Mutating a minibinder against a Schistocerca proteasome assembly chaperone

The starting design is a helical minibinder of 82 residues. It lays its first two helices across the strands and neighboring loops of its target, the proteasome assembly chaperone 4-like protein of Schistocerca.

Target sequence, possibly a single domain: MTSSVQTVTEVEPSVELLSFQEVLCEKLIIYQVLRLQDSIFIWIGSSENPAMEDLSLAIQTQYSDKPMETRILGVGNEDNSTTLANHIARKINQPAYVSMNVPFDRLLFPAIEKRLFEEIKQCPKKFNL

Starting binder: DDDDDIEYLKEIINKAIELLLILKKYKDYLAPELIEATRALLRKVIKILKELSKKDDSKEVKYYKKIVKELAEEFGVEADFN

The predicted pose of the binder on its target:
């Protein structure tokens, strides 16, 4: 198990950038989390091909049990960015932009999500919790 | 159905612009990988907006072009809607 390197940069009292990485399924996965006053943006990708191929927004509202979802970029049957955005928006009760830029892999996506939620559990204040 | 597609593209562009404005505001703090990913996002938005402008000549689309040109200049991305 490789250790992750975490960098936190406070920009404003309620705005922070959290950067960390992990080797998951033999791939180096990079997380860039921008915590905003009233929302969050999470970019997940690799250093080999920095991209924004998928991008989804999920918004928890008072009018529905489920977040409102918008797939801003991406096509196809696998919509892991929207799935993760939904989970994050429900967890933090704030809008969540999620961009996950790794090839689809049934083992990798659960590992990516698990690692992110472990970070949330360890450092809830970094996610507006 | 064609009107639904246009409104869908406008919503996508609007949401992408909202994110791009946030990324611009905090540009100096972003990791290099995210800067490159932001450029990639911006190129995709430019492509979508170019296609949208072939179908819709509204003031709203002209406004999106103006904002996207400013974002492109900020991030060093070429924007051409011709």
């Amino acid at each position: 198990m490789t250790s992750s390197v975490q960098t936190v940069t406070e920009v404003e009292p309620s705005v922070e950038l959290l950067s960390f990485q992990e080797v998951l399924c033999e791939k180096l996965i990079i997380y860039q989390v921008l915590r905003l006053q009233d929302s969050i943006f999470i970019w997940i990708g690799s250093s080999e091909n920095p991209a924004m191929e998928d991008l989804s927004l999920a918004i928890q509202t008072q009018y529905s049990d489920k977040p409102m979802e918008t797939r801003i970029l991406g096509v196809g049957n696998e919509d892991n960015s929207t799935t993760l955005a939904n989970h994050i928006a429900r967890k933090i009760n704030q809008p969540a932009y999620v961009s996950m830029n790794v090839p689809f892999d049934r083992l990798l996506f659960p590992a990516i999500e698990k690692r992110l939620f472990e970070e949330i559990k360890q450092c809830p204040k970094k996610f507006n919790l | 159905d064609d009107d639904d597609d246009i409104e869908y593209l406008k919503e996508i562009i609007n949401k992408a612009i909202e994110l791009l404005l946030i990324l611009k505001k905090y540009k100096d703090y972003l990791a290099p990988e995210l800067i490159e990913a932001t450029r990639a996002l911006l190129r995709k938005v430019i492509k979508i907006l170019k296609e949208l402008s072939k179908k819709d000549d509204s003031k709203e689309v002209k406004y999106y072009k103006k904002i996207v040109k400013e974002l492109a200049e900020e991030f060093g991305v070429e924007a051409d809607f011709n």

Structures and outcomes here are computed, not measured: each change is judged by how a structure prediction model scores the interface.

On binder helix 1, L19 and L23 meet target F41, while I12 and K15 lie against target I72. On helix 2, E33, L34 and A37 gather around target W43, and L41 and K44 reach target L73. Residues belong to the binder unless labelled as the target's. Each mutant is made from, and compared with, the incumbent, the best design so far.

Q: K44 touches target L73 and forms a salt bridge with target E53. What does K44L do?

A: It comes out behind in the prediction, and the model cannot place it reliably. Leucine probably offers too little to the polar groups of this target loop.

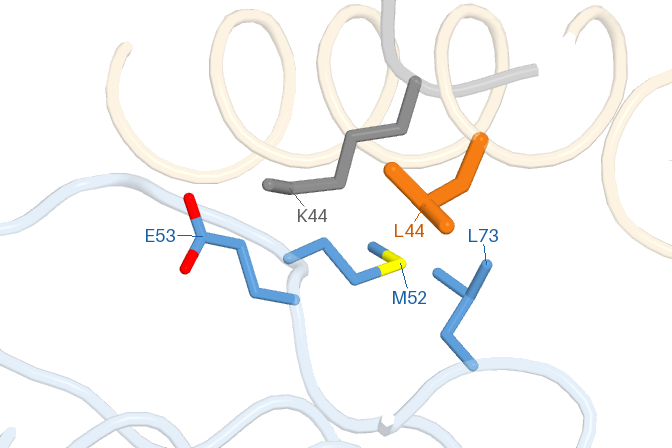
K44L beside target M52, E53 and L73, with the old side chain gray, the new one orange and target residues blue. Dashes in these pictures mark polar contacts in a single prediction; the description keeps to bonds found in a majority of the models.

Q: I12, on helix 1, rests against target I72. How does I12T fare?

A: The score is essentially unchanged, and the incumbent stays. Threonine still meets target I72, suggesting that a fully hydrophobic side chain is optional here.

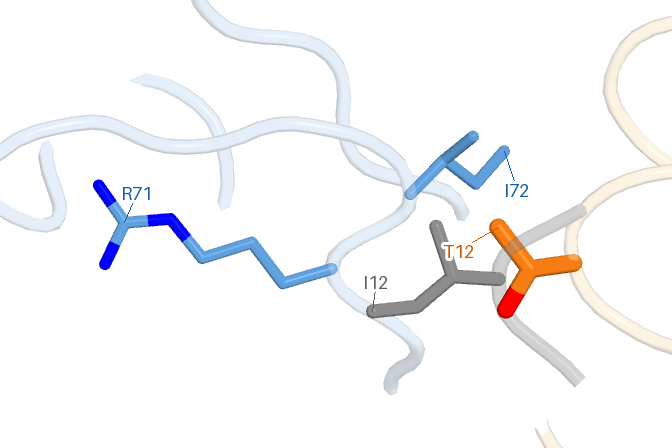
I12T with target R71 and I72.

Q: A16 grazes target I72, I22 contacts target L36, and K44 pairs with target E53. What follows from combining A16E, I22V and K44N?

A: The calculation disfavors the mutant and finds no dependable placement. An acid beside a hydrophobic residue, or either shortened side chain, could be responsible.

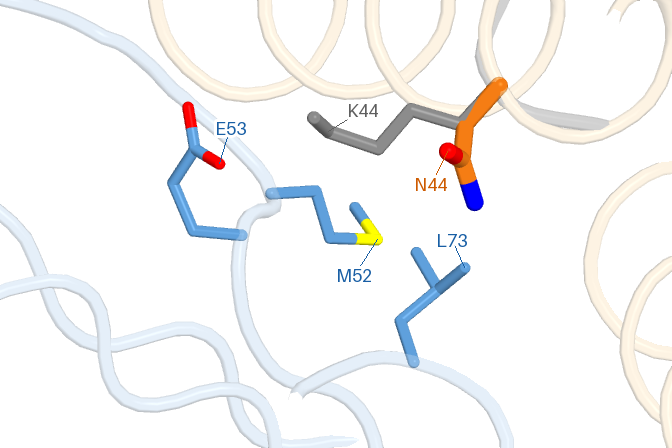
K44N, laid onto the earlier design's pose, with target M52, E53 and L73.

Q: What about I22V alone, at the contact between helix 1 and target L36?

A: This mutant is inferior by the score, and its position is uncertain. Valine is one carbon smaller, so reach toward target L36 may matter.

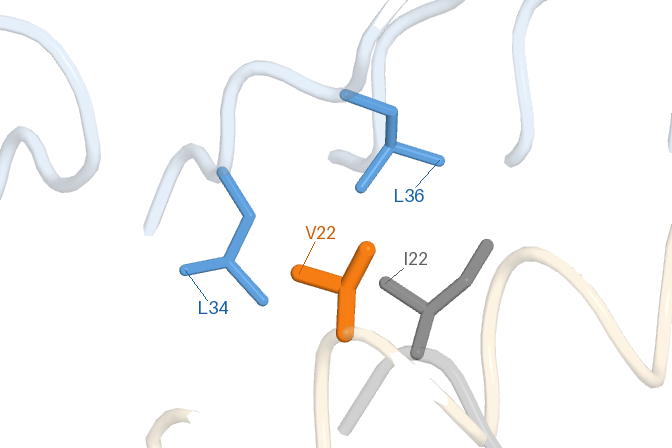
I22V near target L34 and L36.

Q: I22 meets target L36, loop residue L30 brushes target L17, and binder L34 sits against target Q32, F41 and W43. How do I22E, L30M and L34T fare together?

A: They finish about level with the incumbent and are not kept. E22 still reaches target L36, consistent with length mattering there, and M30 grazes target L34. T34 gives up the aromatic contacts for a hydrogen bond to target Q32, which may compensate, while E33 loses target I30.

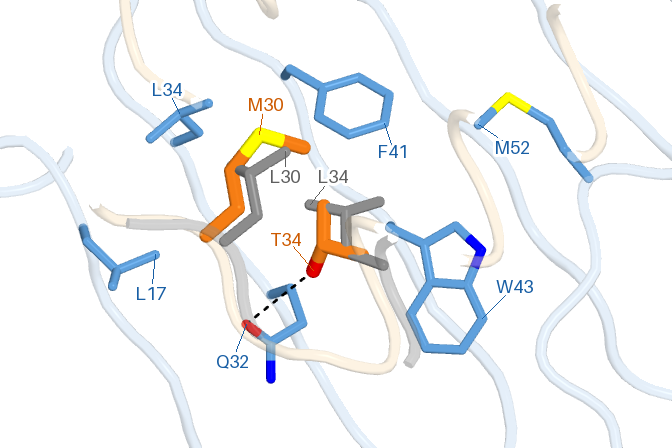
L34T and L30M with target L17, Q32, L34, F41 and W43.

Q: A40, on helix 2, only just reaches target A51 and M52. What happens with A40D?

A: It comes out far ahead in the prediction and becomes the incumbent. D40 lies against target A51 and hydrogen-bonds to the backbone of target M52. K44 now bonds to that backbone too, though A37 loses touch with target M52. A short carboxylate suits an exposed backbone amide, and the two bonds probably fasten the helix to this loop.

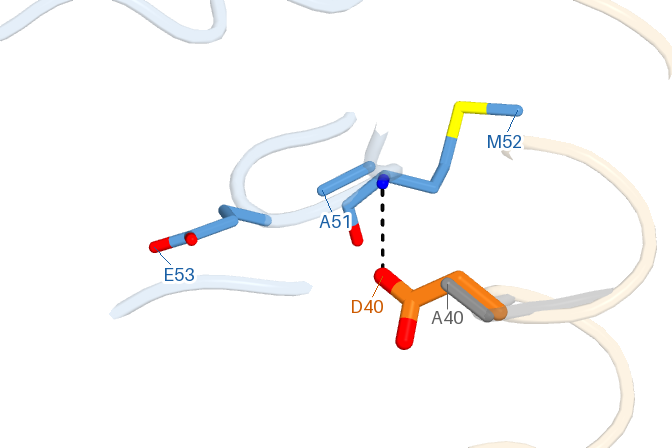
A40D beside target A51, M52 and E53.

Q: L30 brushes target L17, E33 contacts target I30, W43, S47 and P50, and E36 also meets that proline. What do L30Y, E33K and E36K do?

A: The calculation strongly disfavors them, and no trustworthy complex emerges. Reversing the charge of the closely surrounded E33 is a plausible cause, but its effect is not isolated.

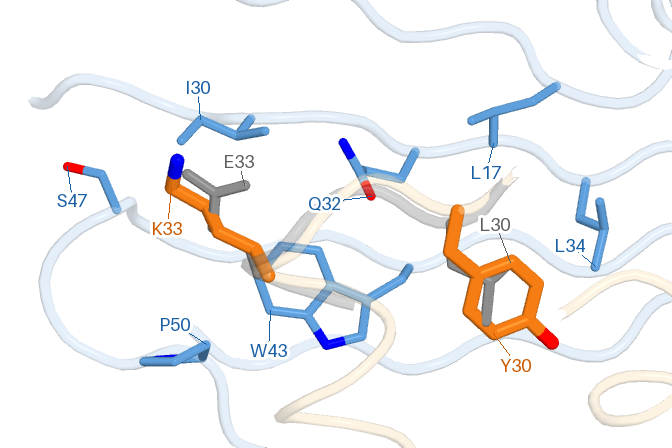
E33K and L30Y with target L17, I30, W43, S47 and P50.

Q: A16 lies at the edge of target I72, Y26 covers target V15 and L36, and E36 touches target P50. How does a mutant with A16Y, Y26V and E36L compare?

A: It is far inferior by the score and cannot be positioned with confidence. Removing the ring at 26 may uncover a hydrophobic patch, and adding one at 16 may crowd the interface, though any of the three could contribute.

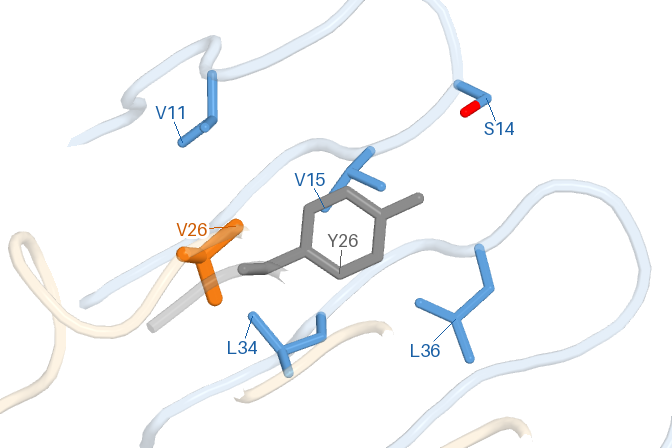
Y26V near target V11, V15, L34 and L36.

Q: A37, on helix 2, faces target W43 and A51. What is the effect of A37W?

A: The mutant falls far behind in the prediction, with no settled arrangement on the target. The helix probably approaches too closely here to admit tryptophan.

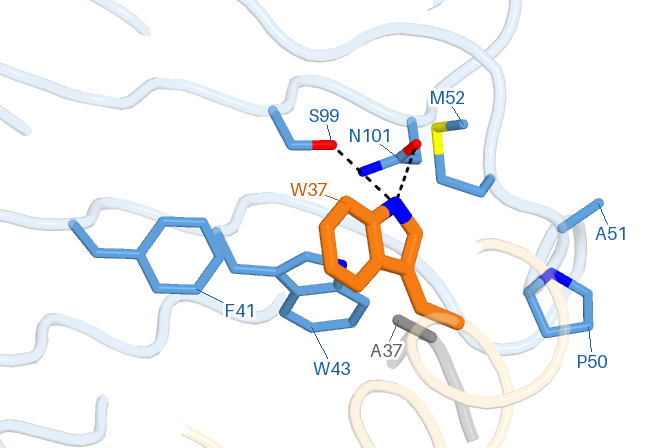
A37W among target F41, W43, P50, A51 and M52.

Q: Binder L34 contacts target Q32, F41 and W43, and its backbone hydrogen-bonds to that glutamine. How does L34F fare?

A: It is heavily disfavored by the calculation. F34 meets the same three residues without the hydrogen bond, while Y8 gains one to the backbone of target R71. The larger ring may shift how the binder sits.

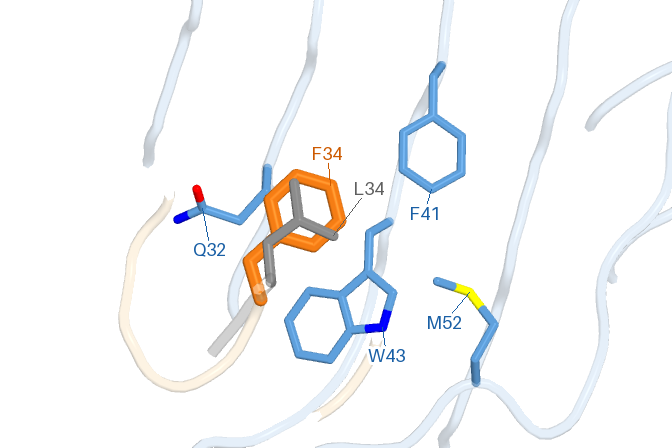
L34F with target Q32, F41 and W43.

Q: L19, on helix 1, nestles among target F41, L55 and Y97. What does L19R do?

A: The prediction puts it far behind and leaves its placement unresolved. Burying a charge in this hydrophobic patch is likely to be costly.

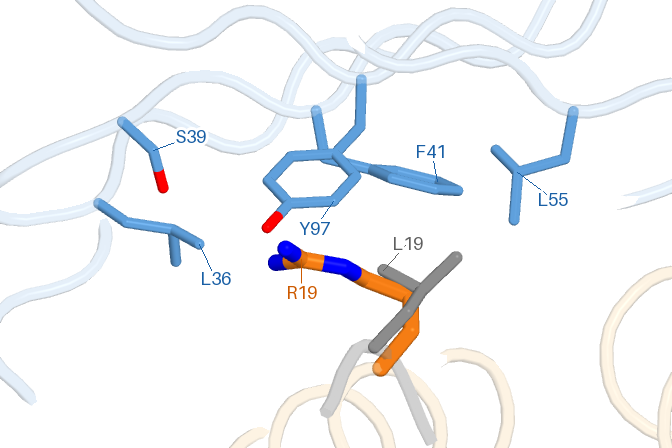
L19R with target F41, L55 and Y97.

Q: L19 occupies that same patch, L30 skims target L17, and E36 meets target P50. What comes of L19F, L30F and E36K together?

A: The score hardly moves, so the incumbent remains. F19 and K36 keep their predecessors' partners, and F30 settles against target L34, while K15 loses target L57 and L41 loses target L73. Gains and losses may cancel. Tolerance of E36K here suggests that E33K or L30Y mattered more in the earlier combination.

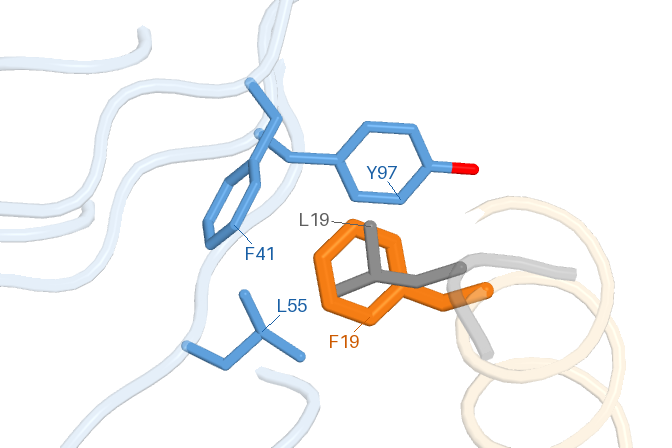
L19F with target F41, L55 and Y97.

Q: K44 now bonds to the backbone of target M52 and touches target L73. How does K44Y compare?

A: By the score, it is much inferior. Y44 keeps target L73 but lacks the hydrogen bond, D40 shifts its packing from target A51 to M52, and L41 loses target L73. The bulky ring seems to disturb its neighbors' fit.

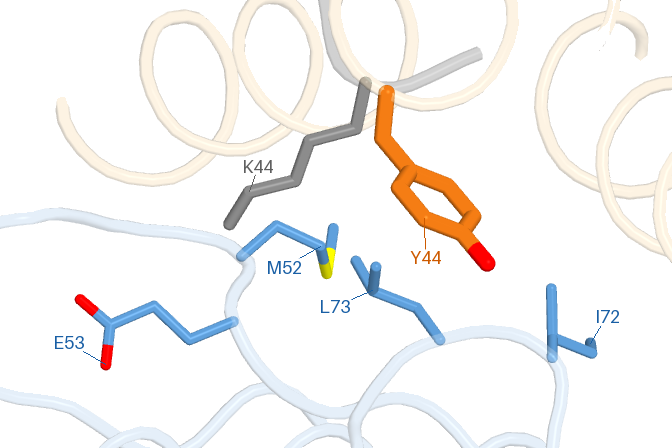
K44Y near target M52, E53, I72 and L73.

Q: A31, in the loop between helices 1 and 2, lightly touches target L17 and Q32. What happens with A31G?

A: The calculation favors it, and it joins A40D in the incumbent. G31 merely brushes target Q32, so contacts do not explain the gain. Glycine may let the loop turn more easily.

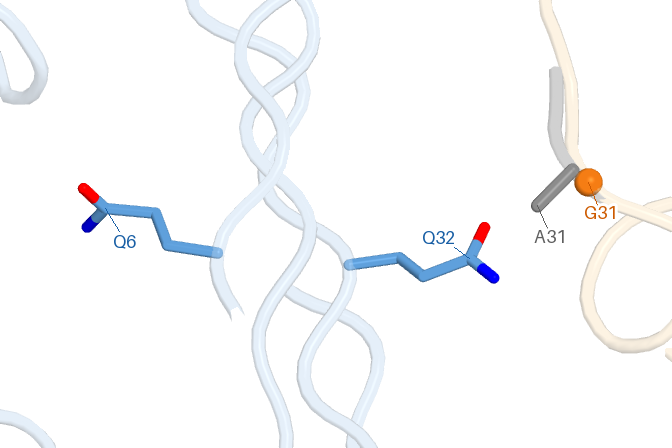
A31G with target Q6 and Q32.

Q: K15, on helix 1, lies along target L57, T70 and I72. What does K15F do?

A: It comes out behind in the prediction. F15 meets the same residues, and E18 gains a hydrogen bond to target Y97, so the contacts leave the setback unexplained.

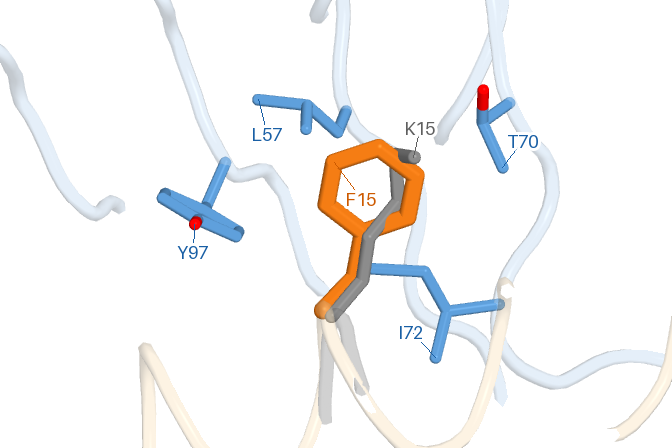
K15F with target L57, T70, I72 and Y97.

Q: K44 still bonds to the backbone of target M52 and rests on target L73. How does K44H fare?

A: The calculation rates it about even, and lysine stays. H44 lacks the backbone bond but contacts target E53 and L73, while A37 regains target M52. That bond therefore appears dispensable, perhaps provided the side chain is polar and not too bulky.

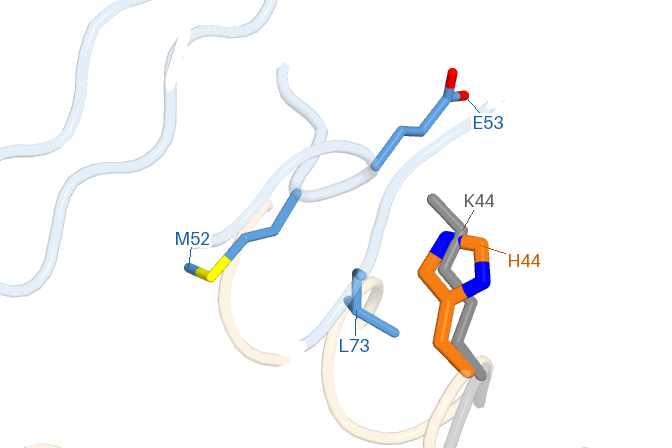
K44H beside target M52, E53 and L73.

Q: K62, on helix 3, has no consistent contact with the target. What is the effect of K62Q?

A: The prediction is much the same, and the mutation is not kept. Q62 also stays clear of the target, which probably explains the tie, although Y26 picks up a contact with target E12.

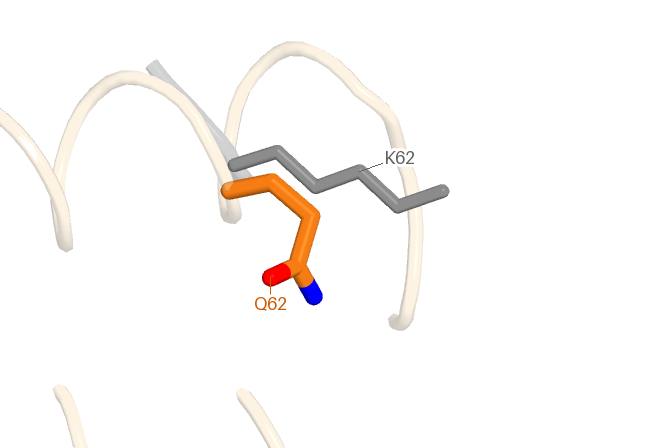
K62Q, with no target residue near enough to draw.

Q: L19 meets target F41, L55 and Y97, Y29 grazes target L17, and binder L34 contacts target Q32, F41 and W43. What do L19Y, Y29V and L34V do together?

A: The combination is inferior by the score. Y19 adds target M52, V29 still grazes target L17, and V34 loses target F41, which also exchanges binder L23 for I22. A buried hydroxyl at 19 or thinner packing at 34 could be the cost.

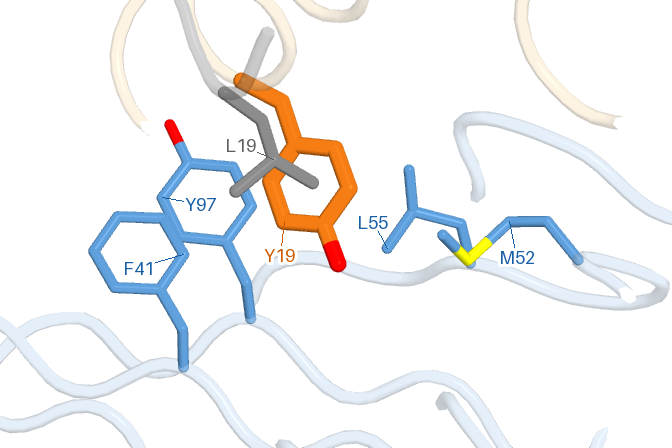
L19Y with target F41, M52, L55 and Y97.

Q: I12 touches target I72, K15 lies along target L57, T70 and I72, and Y29 grazes target L17. How do I12K, K15F and Y29L fare together?

A: They come out ahead in the prediction, and all three enter the incumbent. K12 keeps target I72 and hydrogen-bonds to the backbone of target R71. F15 retains lysine's partners, and L29 skims target V15, E16, L17 and L34. Binder L34 loses target Q32, and K44 loses its backbone bond. Since K15F alone is disfavored, the gain presumably depends on I12K, Y29L or an interplay among the mutations.

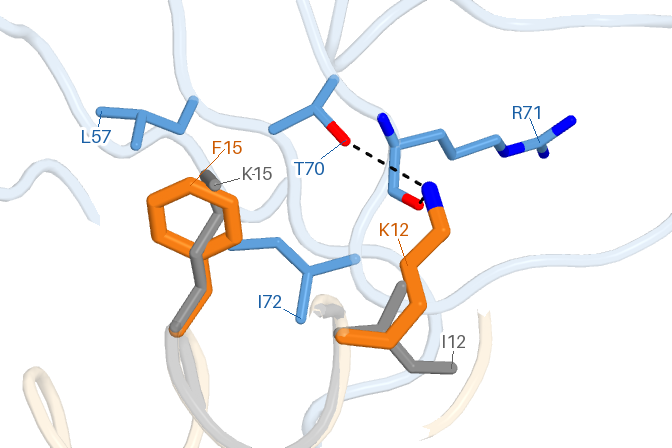
K15F and I12K with target L57, T70, R71 and I72.

The best design overall carries I12K, K15F, Y29L, A31G and A40D. It is far superior to the start by the score, and its interface is predicted with confidence.

Final binder: DDDDDIEYLKEKINFAIELLLILKKYKDLLGPELIEATRDLLRKVIKILKELSKKDDSKEVKYYKKIVKELAEEFGVEADFN

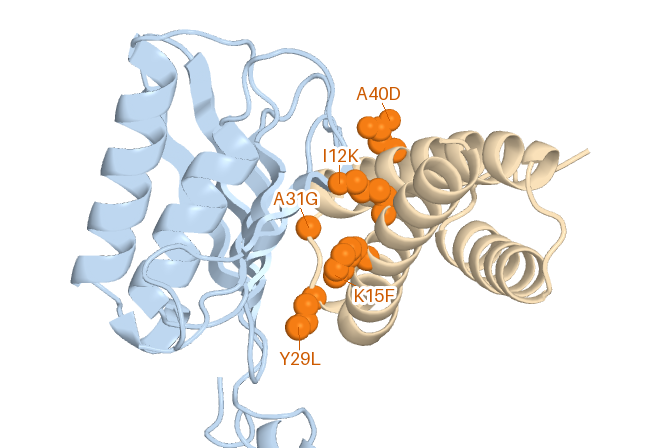
The final complex, with the target pale blue, the binder pale orange and side chains that differ from the start as orange spheres.

Against this target, the predictions favor a hydrophobic center flanked by hydrogen bonds to exposed backbone. Binder L19, L23, L34 and L41 cover target F41, W43, M52, L55 and Y97, while I22 and Y26 cover target L36. Aspartate at 40, bonding to the backbone of target M52, brings the largest predicted gain, and glycine is preferred to alanine at loop position 31. Lysine at 12, bonding to the backbone of target R71, is favored in company with F15 and L29.

The calculations also prefer a small residue at 37, enough reach at 22, and lysine or histidine at 44. Position 19 suits leucine and, in one combination, tolerates phenylalanine. Keeping Y26 and E33 looks prudent, though that evidence comes only from combined mutations. The changes to avoid, by these predictions, are arginine at 19, valine at 22, large rings at 34 or 37, leucine or tyrosine at 44, and phenylalanine at 15 on its own.